Scientist: The target is an iron dependent repressor DNA binding domain protein from Oscillospiraceae, possibly just one domain of it.

Its sequence is: MELSQTACRYLLTIYELGGGLDAVRSVDVSRRLNVAASSVAHMLGILDREGMIERRRYGRVRLTPDGLRSANRLYTDRMLLETYLREHLGVDGDTARLDADRCLCCLSPTTRELMNEMVLSGTPMPSVLFRQAMCS

The starting design, a 67-residue minibinder, is: MSIEEELAEAMDLADRITEAAEEGRLSREIVEAFADNLYKEARNLKEQGLPPEEYEDLKERVKKLLQ

In silico complex, binder last:
């Protein structure tokens, strides 16, 4: 199942704060997302149970290998969405970044895959053929 | 997903971004953003046990992306 929109935001935030490998403080997550510490503690607990993060000393968390793979995939998909907005729709760069961040996890994985293929191929890649081959 | 599968996906992405850039479909700014994240992915794979030779191969692929 795909991650919840909230879980996506947390994984991306942890990835950005720690560059993927570094432990990050929960207070920095709270500050970056502008949410209460209790909300952060709750979501980090869910992510811990799902195997996406692990606890470290002094209130820090780090992405697990599974969490890192998920966060990197989400980060890549967000860059591809931003690229679509900038290069195909002509959206201003700051606006495209904001819109990609807001919209990423609202799109189904299938929709993101089709958009990614359009962005990366630049010519009509038959996304229908890719989807048919995947039997999704 | 295995480290080998993650490496293959990273290599494929680097190749596809390179092709798009060579065909003029991506701005330099966007290409550089992808390269930065691919360097981060290379480091992350190395920390997960990617052999040094494969790590260097991925880094060279990303370096070509920036040329």
């Amino acid at each position: 199942m795909e991650l919840s929109q909230t879980a996506c935001r947390y994984l991306l935030t942890i990835y950005e704060l720690g560059g993927g490998l570094d432990a990050v403080r929960s207070v920095d997550v709270s500050r970056r997302l502008n949410v209460a510490a209790s909300s952060v503690a709750h979501m980090l607990g869910i992510l811990d149970r799902e195997g996406m993060i692990e606890r470290r000393r002094y209130g820090r968390v780090r992405l697990t290998p599974d969490g890192l793979r998920s966060a990197n995939r989400l980060y890549t998909d967000r860059m591809l969405l931003e690229t679509y907005l900038r290069e195909h729709l002509g959206v201003d760069g700051d606006t495209a970044r904001l819109d990609a961040d807001r919209c990423l996890c609202c799109l189904s994985p299938t929709t993101r895959e089709l958009m990614n293929e359009m962005v990366l191929s630049g010519t009509p890649m038959p996304s229908v053929l890719f989807r048919q081959a995947m039997c999704s | 997903m295995s480290i080998e599968e993650e490496l293959a996906e990273a290599m494929d992405l680097a190749d596809r971004i390179t092709e798009a850039a060579e065909e003029g479909r991506l701005s330099r700014e966007i290409v550089e953003a992808f390269a930065d994240n691919l360097y981060k992915e290379a480091r992350n794979l190395k920390e997960q046990g990617l052999p040094p030779e494969e790590y260097e191969d991925l880094k060279e692929r990303v370096k070509k992306l920036l040329q």

Where on the target does it sit?

Colleague: On a mostly helical surface. The binder's second helix lies across target residues including Tyr15, Leu68, Asn72, Met79 and Thr83, while its first helix reaches the target's Arg69, Glu117 and Leu120. These structures and every binding outcome are computed, with nothing measured. Each step edits the incumbent, meaning the best design so far, and is compared with it.

Scientist: What happens on changing the binder's glutamate 29 to leucine?

Colleague: The variant is expected to be a much weaker binder. Glu29, in the second helix, forms a salt bridge with the target's Arg86, which uncharged leucine cannot do. Losing that charge pairing may be the cause, but the variant has no reliably predicted position on the target, so its contacts are unknown.

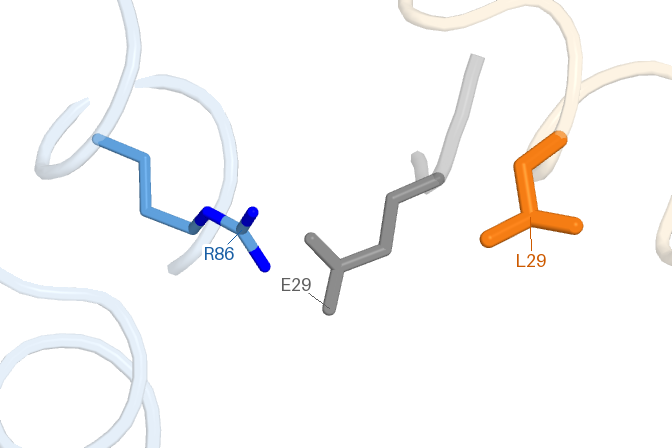
Glutamate 29 to leucine near target Arg86, overlaid on the earlier design's pose, with the old side chain gray, the new one orange and the target blue. Dashes in these pictures mark polar contacts in a single prediction; some don't hold up in repeat predictions, and the text doesn't count them.

Scientist: And glutamate 23 to alanine, in the binder's first helix?

Colleague: It scores about level with the incumbent and is not kept. Neither side chain makes a lasting contact with the target, which probably explains the tolerance. Elsewhere, binder Arg25 gains contact with target Ser121, and binder Leu13 loses its packing against target Leu120.

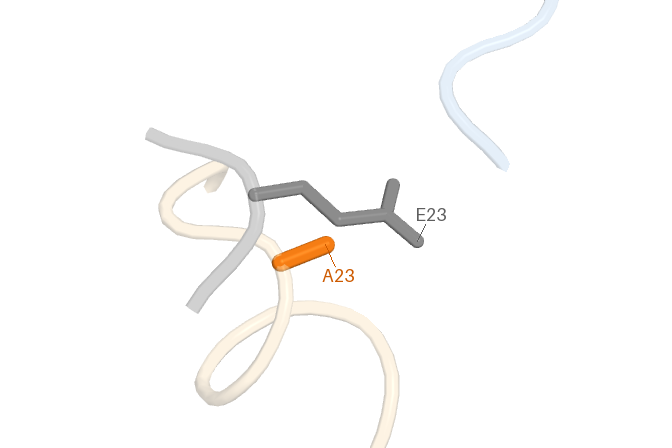
Glutamate 23 to alanine, with no target residue near enough to draw.

Scientist: How does leucine 26 to proline fare?

Colleague: It scores far below the incumbent. Leu26 sits in the loop between the binder's first two helices and rests against target Thr83. Proline restricts the backbone and has less reach, so it may distort the loop or give up that contact. The prediction cannot place this variant with confidence, which leaves both explanations open.

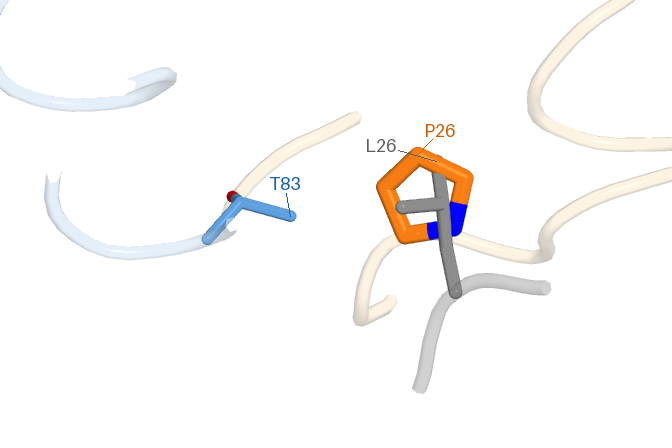
Leucine 26 to proline, beside the target's Thr83.

Scientist: What about isoleucine 17 to threonine, in the first helix?

Colleague: That is expected to be a weaker binder. Ile17 makes a hydrophobic contact with target Leu120, whereas the smaller, more polar threonine only grazes it. New contacts appear elsewhere, including binder Ala33 against target Met79, but they apparently don't compensate. The starting design remains the incumbent.

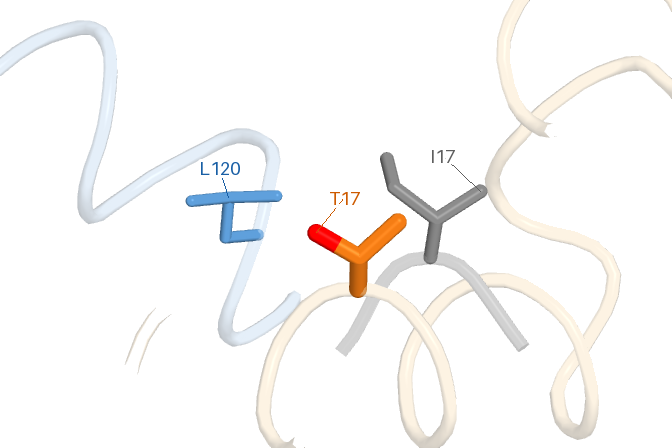
Isoleucine 17 to threonine, beside the target's Leu120.

Scientist: The next step changes lysine 40 to isoleucine, in the second helix. What is the result?

Colleague: It scores above the starting design and becomes the incumbent. Lys40 hardly meets target Tyr15, while Ile40 settles against the target's Tyr15, Gly20 and Leu68. A compact hydrophobic side chain seems to suit this largely nonpolar patch better than a flexible, charged one. Binder Asn44 also gains a hydrogen bond to the backbone of target Pro65.

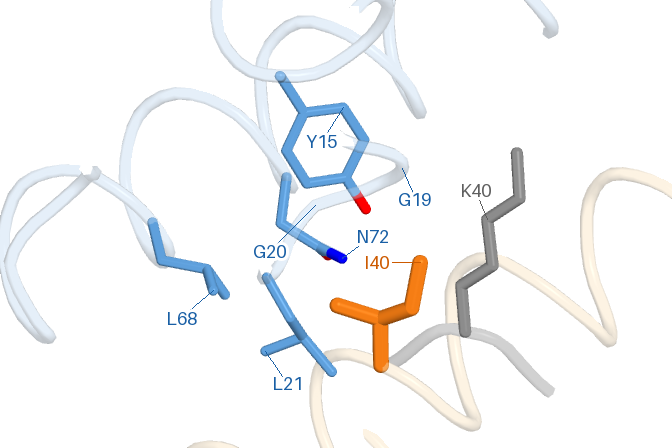
Lysine 40 to isoleucine, among target residues including Tyr15, Gly20 and Leu68.

Scientist: And at the same position, isoleucine 40 to tyrosine?

Colleague: A much weaker binder is expected, so Ile40 stays. In place of isoleucine's fit against the target's Tyr15, Gly20 and Leu68, there is no dependable binding arrangement to inspect. The aromatic ring may simply be too large for the space.

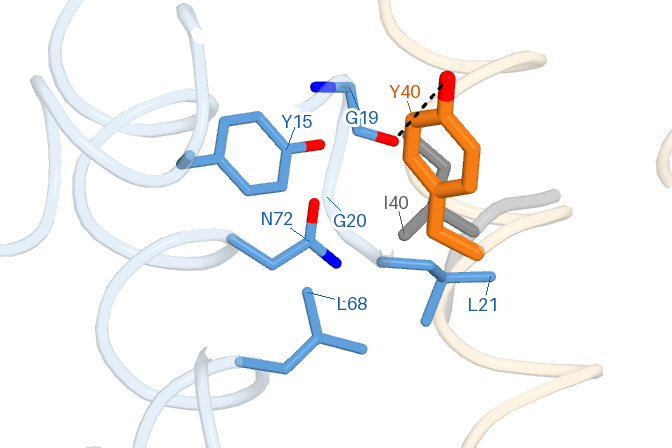
Isoleucine 40 to tyrosine, with target residues including Tyr15, Gly20 and Leu68.

Scientist: Back in the first helix, what does leucine 13 to phenylalanine do?

Colleague: It scores below the incumbent and is dropped. Leu13 only brushes the target's Thr76 and Leu120, and the larger phenylalanine presses against both. Meanwhile, binder Ile30 gains contact with target Met79 and binder Asn37 loses it. The ring might shift how the helices sit, but the contacts don't clearly explain the decline.

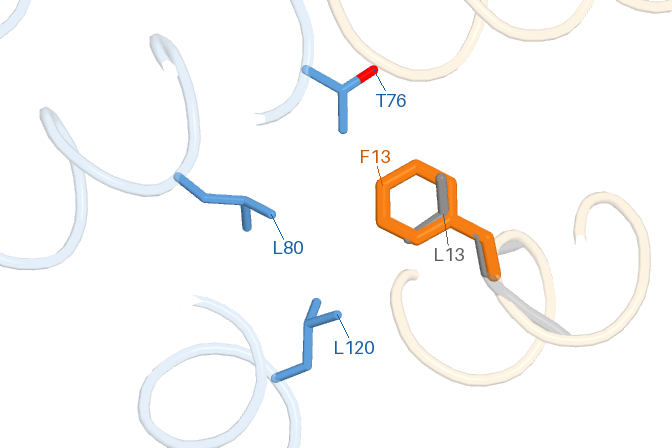
Leucine 13 to phenylalanine, near the target's Thr76, Leu80 and Leu120.

Scientist: What comes of asparagine 44 to valine, in the second helix?

Colleague: This variant scores far below the incumbent. Valine keeps the contact with target Leu68, but its side chain cannot make asparagine's hydrogen bond to the backbone of target Pro65. Binder Asn37 also loses its packing against the target's Tyr75 and Met79. Valine branches close to the backbone and is often awkward in helices, so its shape may disturb the fit further along.

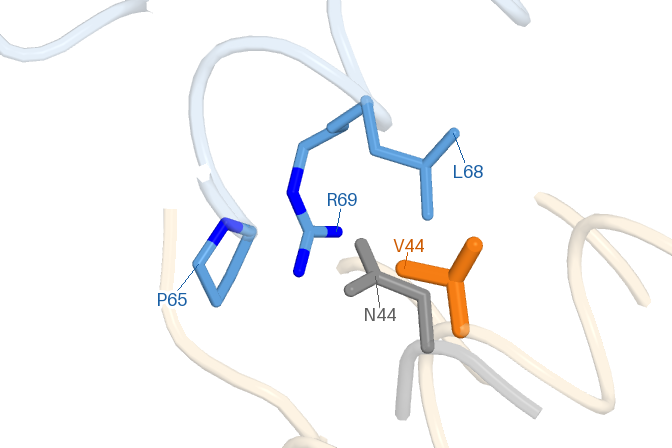
Asparagine 44 to valine, near the target's Pro65, Leu68 and Arg69.

Scientist: How about glutamate 41 to alanine, in that same helix?

Colleague: It is expected to be a stronger binder, and the new incumbent carries both Ile40 and Ala41. Glu41 skims the target's Leu68, Arg69 and Asn72, and alanine skims only Asn72, so no new contact explains the gain. Alanine favors helices, and it may also spare the cost of holding a poorly paired charge at the interface.

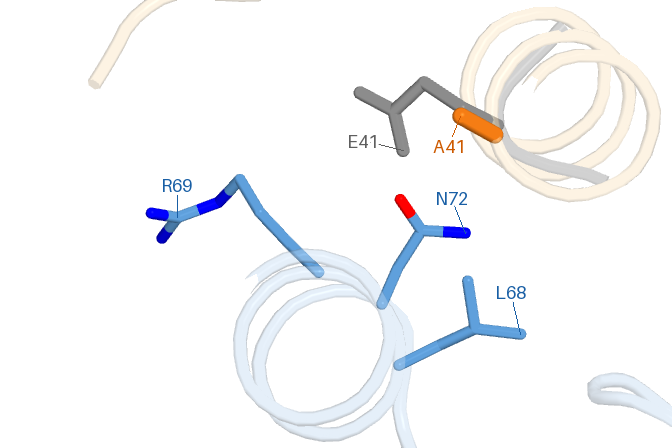
Glutamate 41 to alanine, near the target's Leu68, Arg69 and Asn72.

Scientist: And glutamate 6 to aspartate, in the first helix?

Colleague: Predicted binding is essentially unchanged, and Glu6 stays. Glutamate both lies against target Arg69 and forms a salt bridge with it. The shorter aspartate keeps only the salt bridge, which suggests the extra packing contributes little.

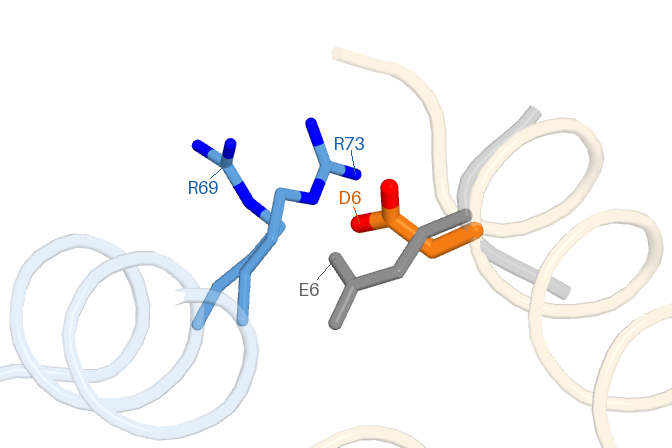
Glutamate 6 to aspartate, with the target's Arg69 and Arg73.

Scientist: Where does asparagine 37 to histidine land?

Colleague: Far below the incumbent. There, Asn37 in the binder's second helix hydrogen bonds to the target's Tyr15, Asn72 and Thr76, with further bonds to Asn72 involving each residue's backbone. Histidine still lies against the target's Tyr75 and Met79, but of those hydrogen bonds it keeps only the one to Thr76. Its rigid ring probably cannot match the geometry. The binder's Ile40, Asn44 and Gln48 also lose contacts, although its Glu29 and Ile30 gain some.

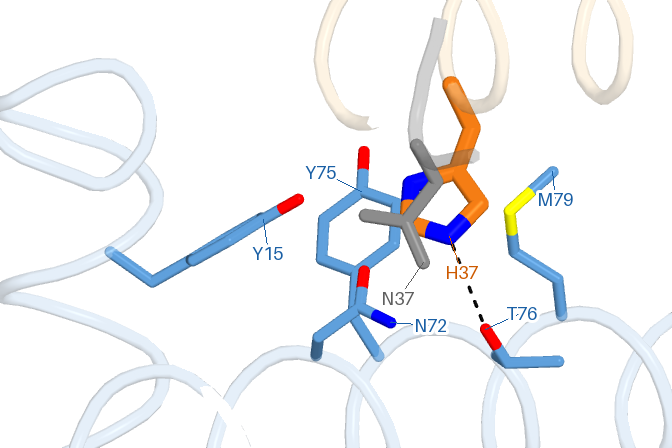
Asparagine 37 to histidine, among the target's Tyr15, Asn72, Tyr75, Thr76 and Met79.

Scientist: What happens with asparagine 44 to serine?

Colleague: It scores on a par with the incumbent, which keeps Asn44. Serine holds on to target Leu68 but loses both the packing and the hydrogen bond at target Pro65, and binder Ile40 loses its packing against Leu68. Since serine and valine both lack that hydrogen bond, its loss alone is unlikely to explain valine's result. Shape or polarity is the likelier difference.

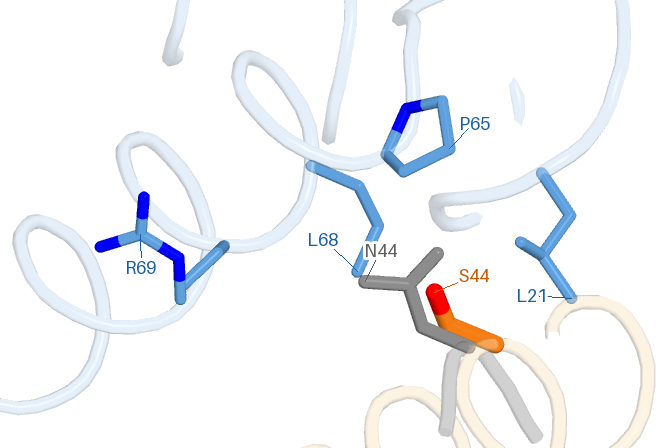
Asparagine 44 to serine, near the target's Leu21, Pro65, Leu68 and Arg69.

Scientist: And isoleucine 17 to glycine?

Colleague: The design is expected to be a far weaker binder. With no side chain, position 17 has almost no contact with target Leu120, and glycine may also destabilize the first helix. Contacts shift in the second helix too, where Asn37 loses its bond to the backbone of target Asn72. Together with threonine, this suggests that hydrophobic bulk matters here.

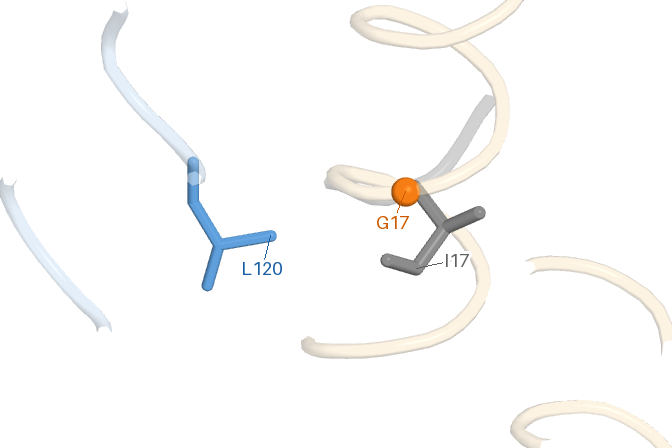
Isoleucine 17 to glycine, beside the target's Leu120.

Scientist: How does asparagine 37 to glutamine compare?

Colleague: It scores far below the incumbent. Glutamine offers the same amide on a longer arm. It keeps hydrogen bonds to the target's Tyr15 and Asn72 and contact with Tyr75 and Met79, but misses the bonds to Thr76 and the Asn72 backbone. Histidine also misses that backbone bond, so asparagine's exact reach appears to matter.

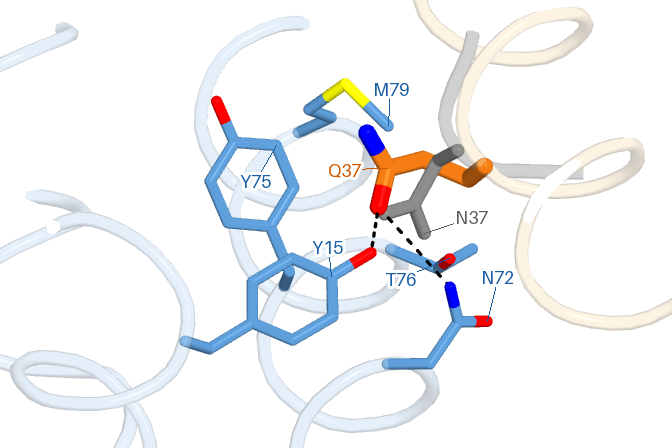
Asparagine 37 to glutamine, among the target's Tyr15, Asn72, Tyr75, Thr76 and Met79.

Scientist: What about arginine 43 to leucine, in the second helix?

Colleague: The two designs score about the same, and Arg43 is retained. Either side chain rests against target Leu21. Arginine's hydrocarbon stem presumably supplies much the same nonpolar contact as leucine, with its charge playing little part.

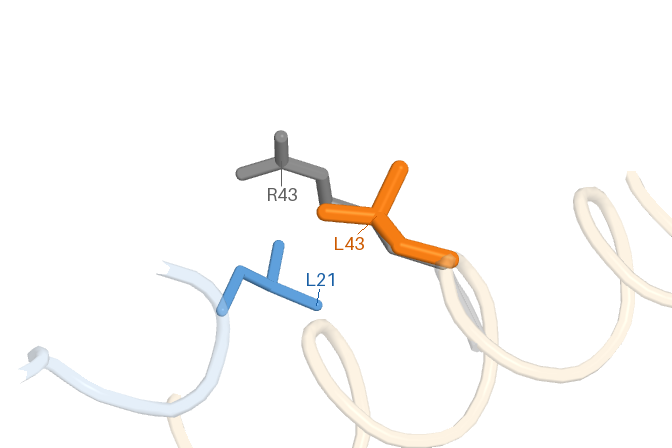
Arginine 43 to leucine, beside the target's Leu21.

Scientist: And phenylalanine 34 to leucine, also in the second helix?

Colleague: This is expected to be a stronger binder, and it becomes the incumbent. Phe34 contacts the target's Met79 and Leu80, whereas Leu34 contacts Thr76 and Met79. Binder Ala20 replaces Ile17 against target Leu120, binder Arg25 gains target Ser121, and binder Asn37 loses target Met79. The smaller hydrophobic side chain may let the helices settle more comfortably, though no single contact accounts for the gain.

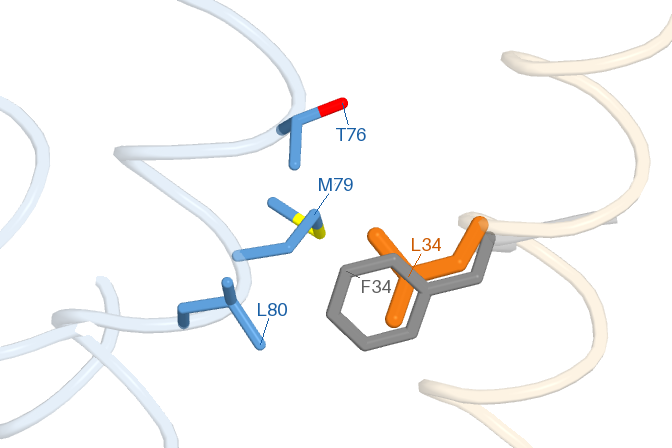
Phenylalanine 34 to leucine, near the target's Thr76, Met79 and Leu80.

Scientist: Which design comes out best overall?

Colleague: The one combining lysine 40 to isoleucine, glutamate 41 to alanine and phenylalanine 34 to leucine. It scores far above the starting design, and its interface is predicted with confidence.

Its sequence is: MSIEEELAEAMDLADRITEAAEEGRLSREIVEALADNLYIAARNLKEQGLPPEEYEDLKERVKKLLQ

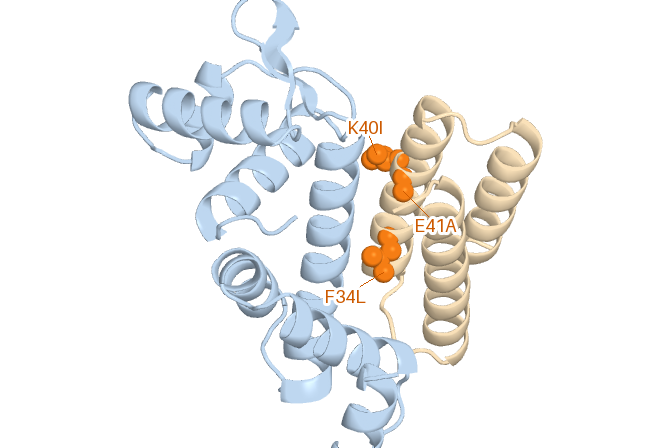
The whole final complex, with the target pale blue, the binder pale orange and the side chains that differ from the start as orange spheres.

Scientist: So what does this target want from a binder?

Colleague: The predictions favor a precise polar center flanked by medium-sized hydrophobic side chains. That means asparagine at binder position 37, bonding to the target's Tyr15, Asn72 and Thr76. Around it go leucine at 34 for the target's Thr76 and Met79, isoleucine at 40 for its Tyr15, Gly20 and Leu68, and a small alanine at 41.

They also favor keeping the binder's Ile17, Leu26 and Glu29, although the first two make no firm target contact in the final model and Glu29 pairs there with target Arg97. Either acidic side chain at binder position 6 serves target Arg69. The binder's Glu9, Arg16 and Glu47 add salt bridges to the target's Arg73, Glu117 and Arg62, respectively, but no step tests them. Binder position 23 tolerates alanine, 43 leucine and 44 serine.

In the binder, the predictions argue against aromatic bulk at 13, 34 and 40, threonine or glycine at 17, proline at 26, leucine at 29, valine at 44, and histidine or even the closely related glutamine at 37.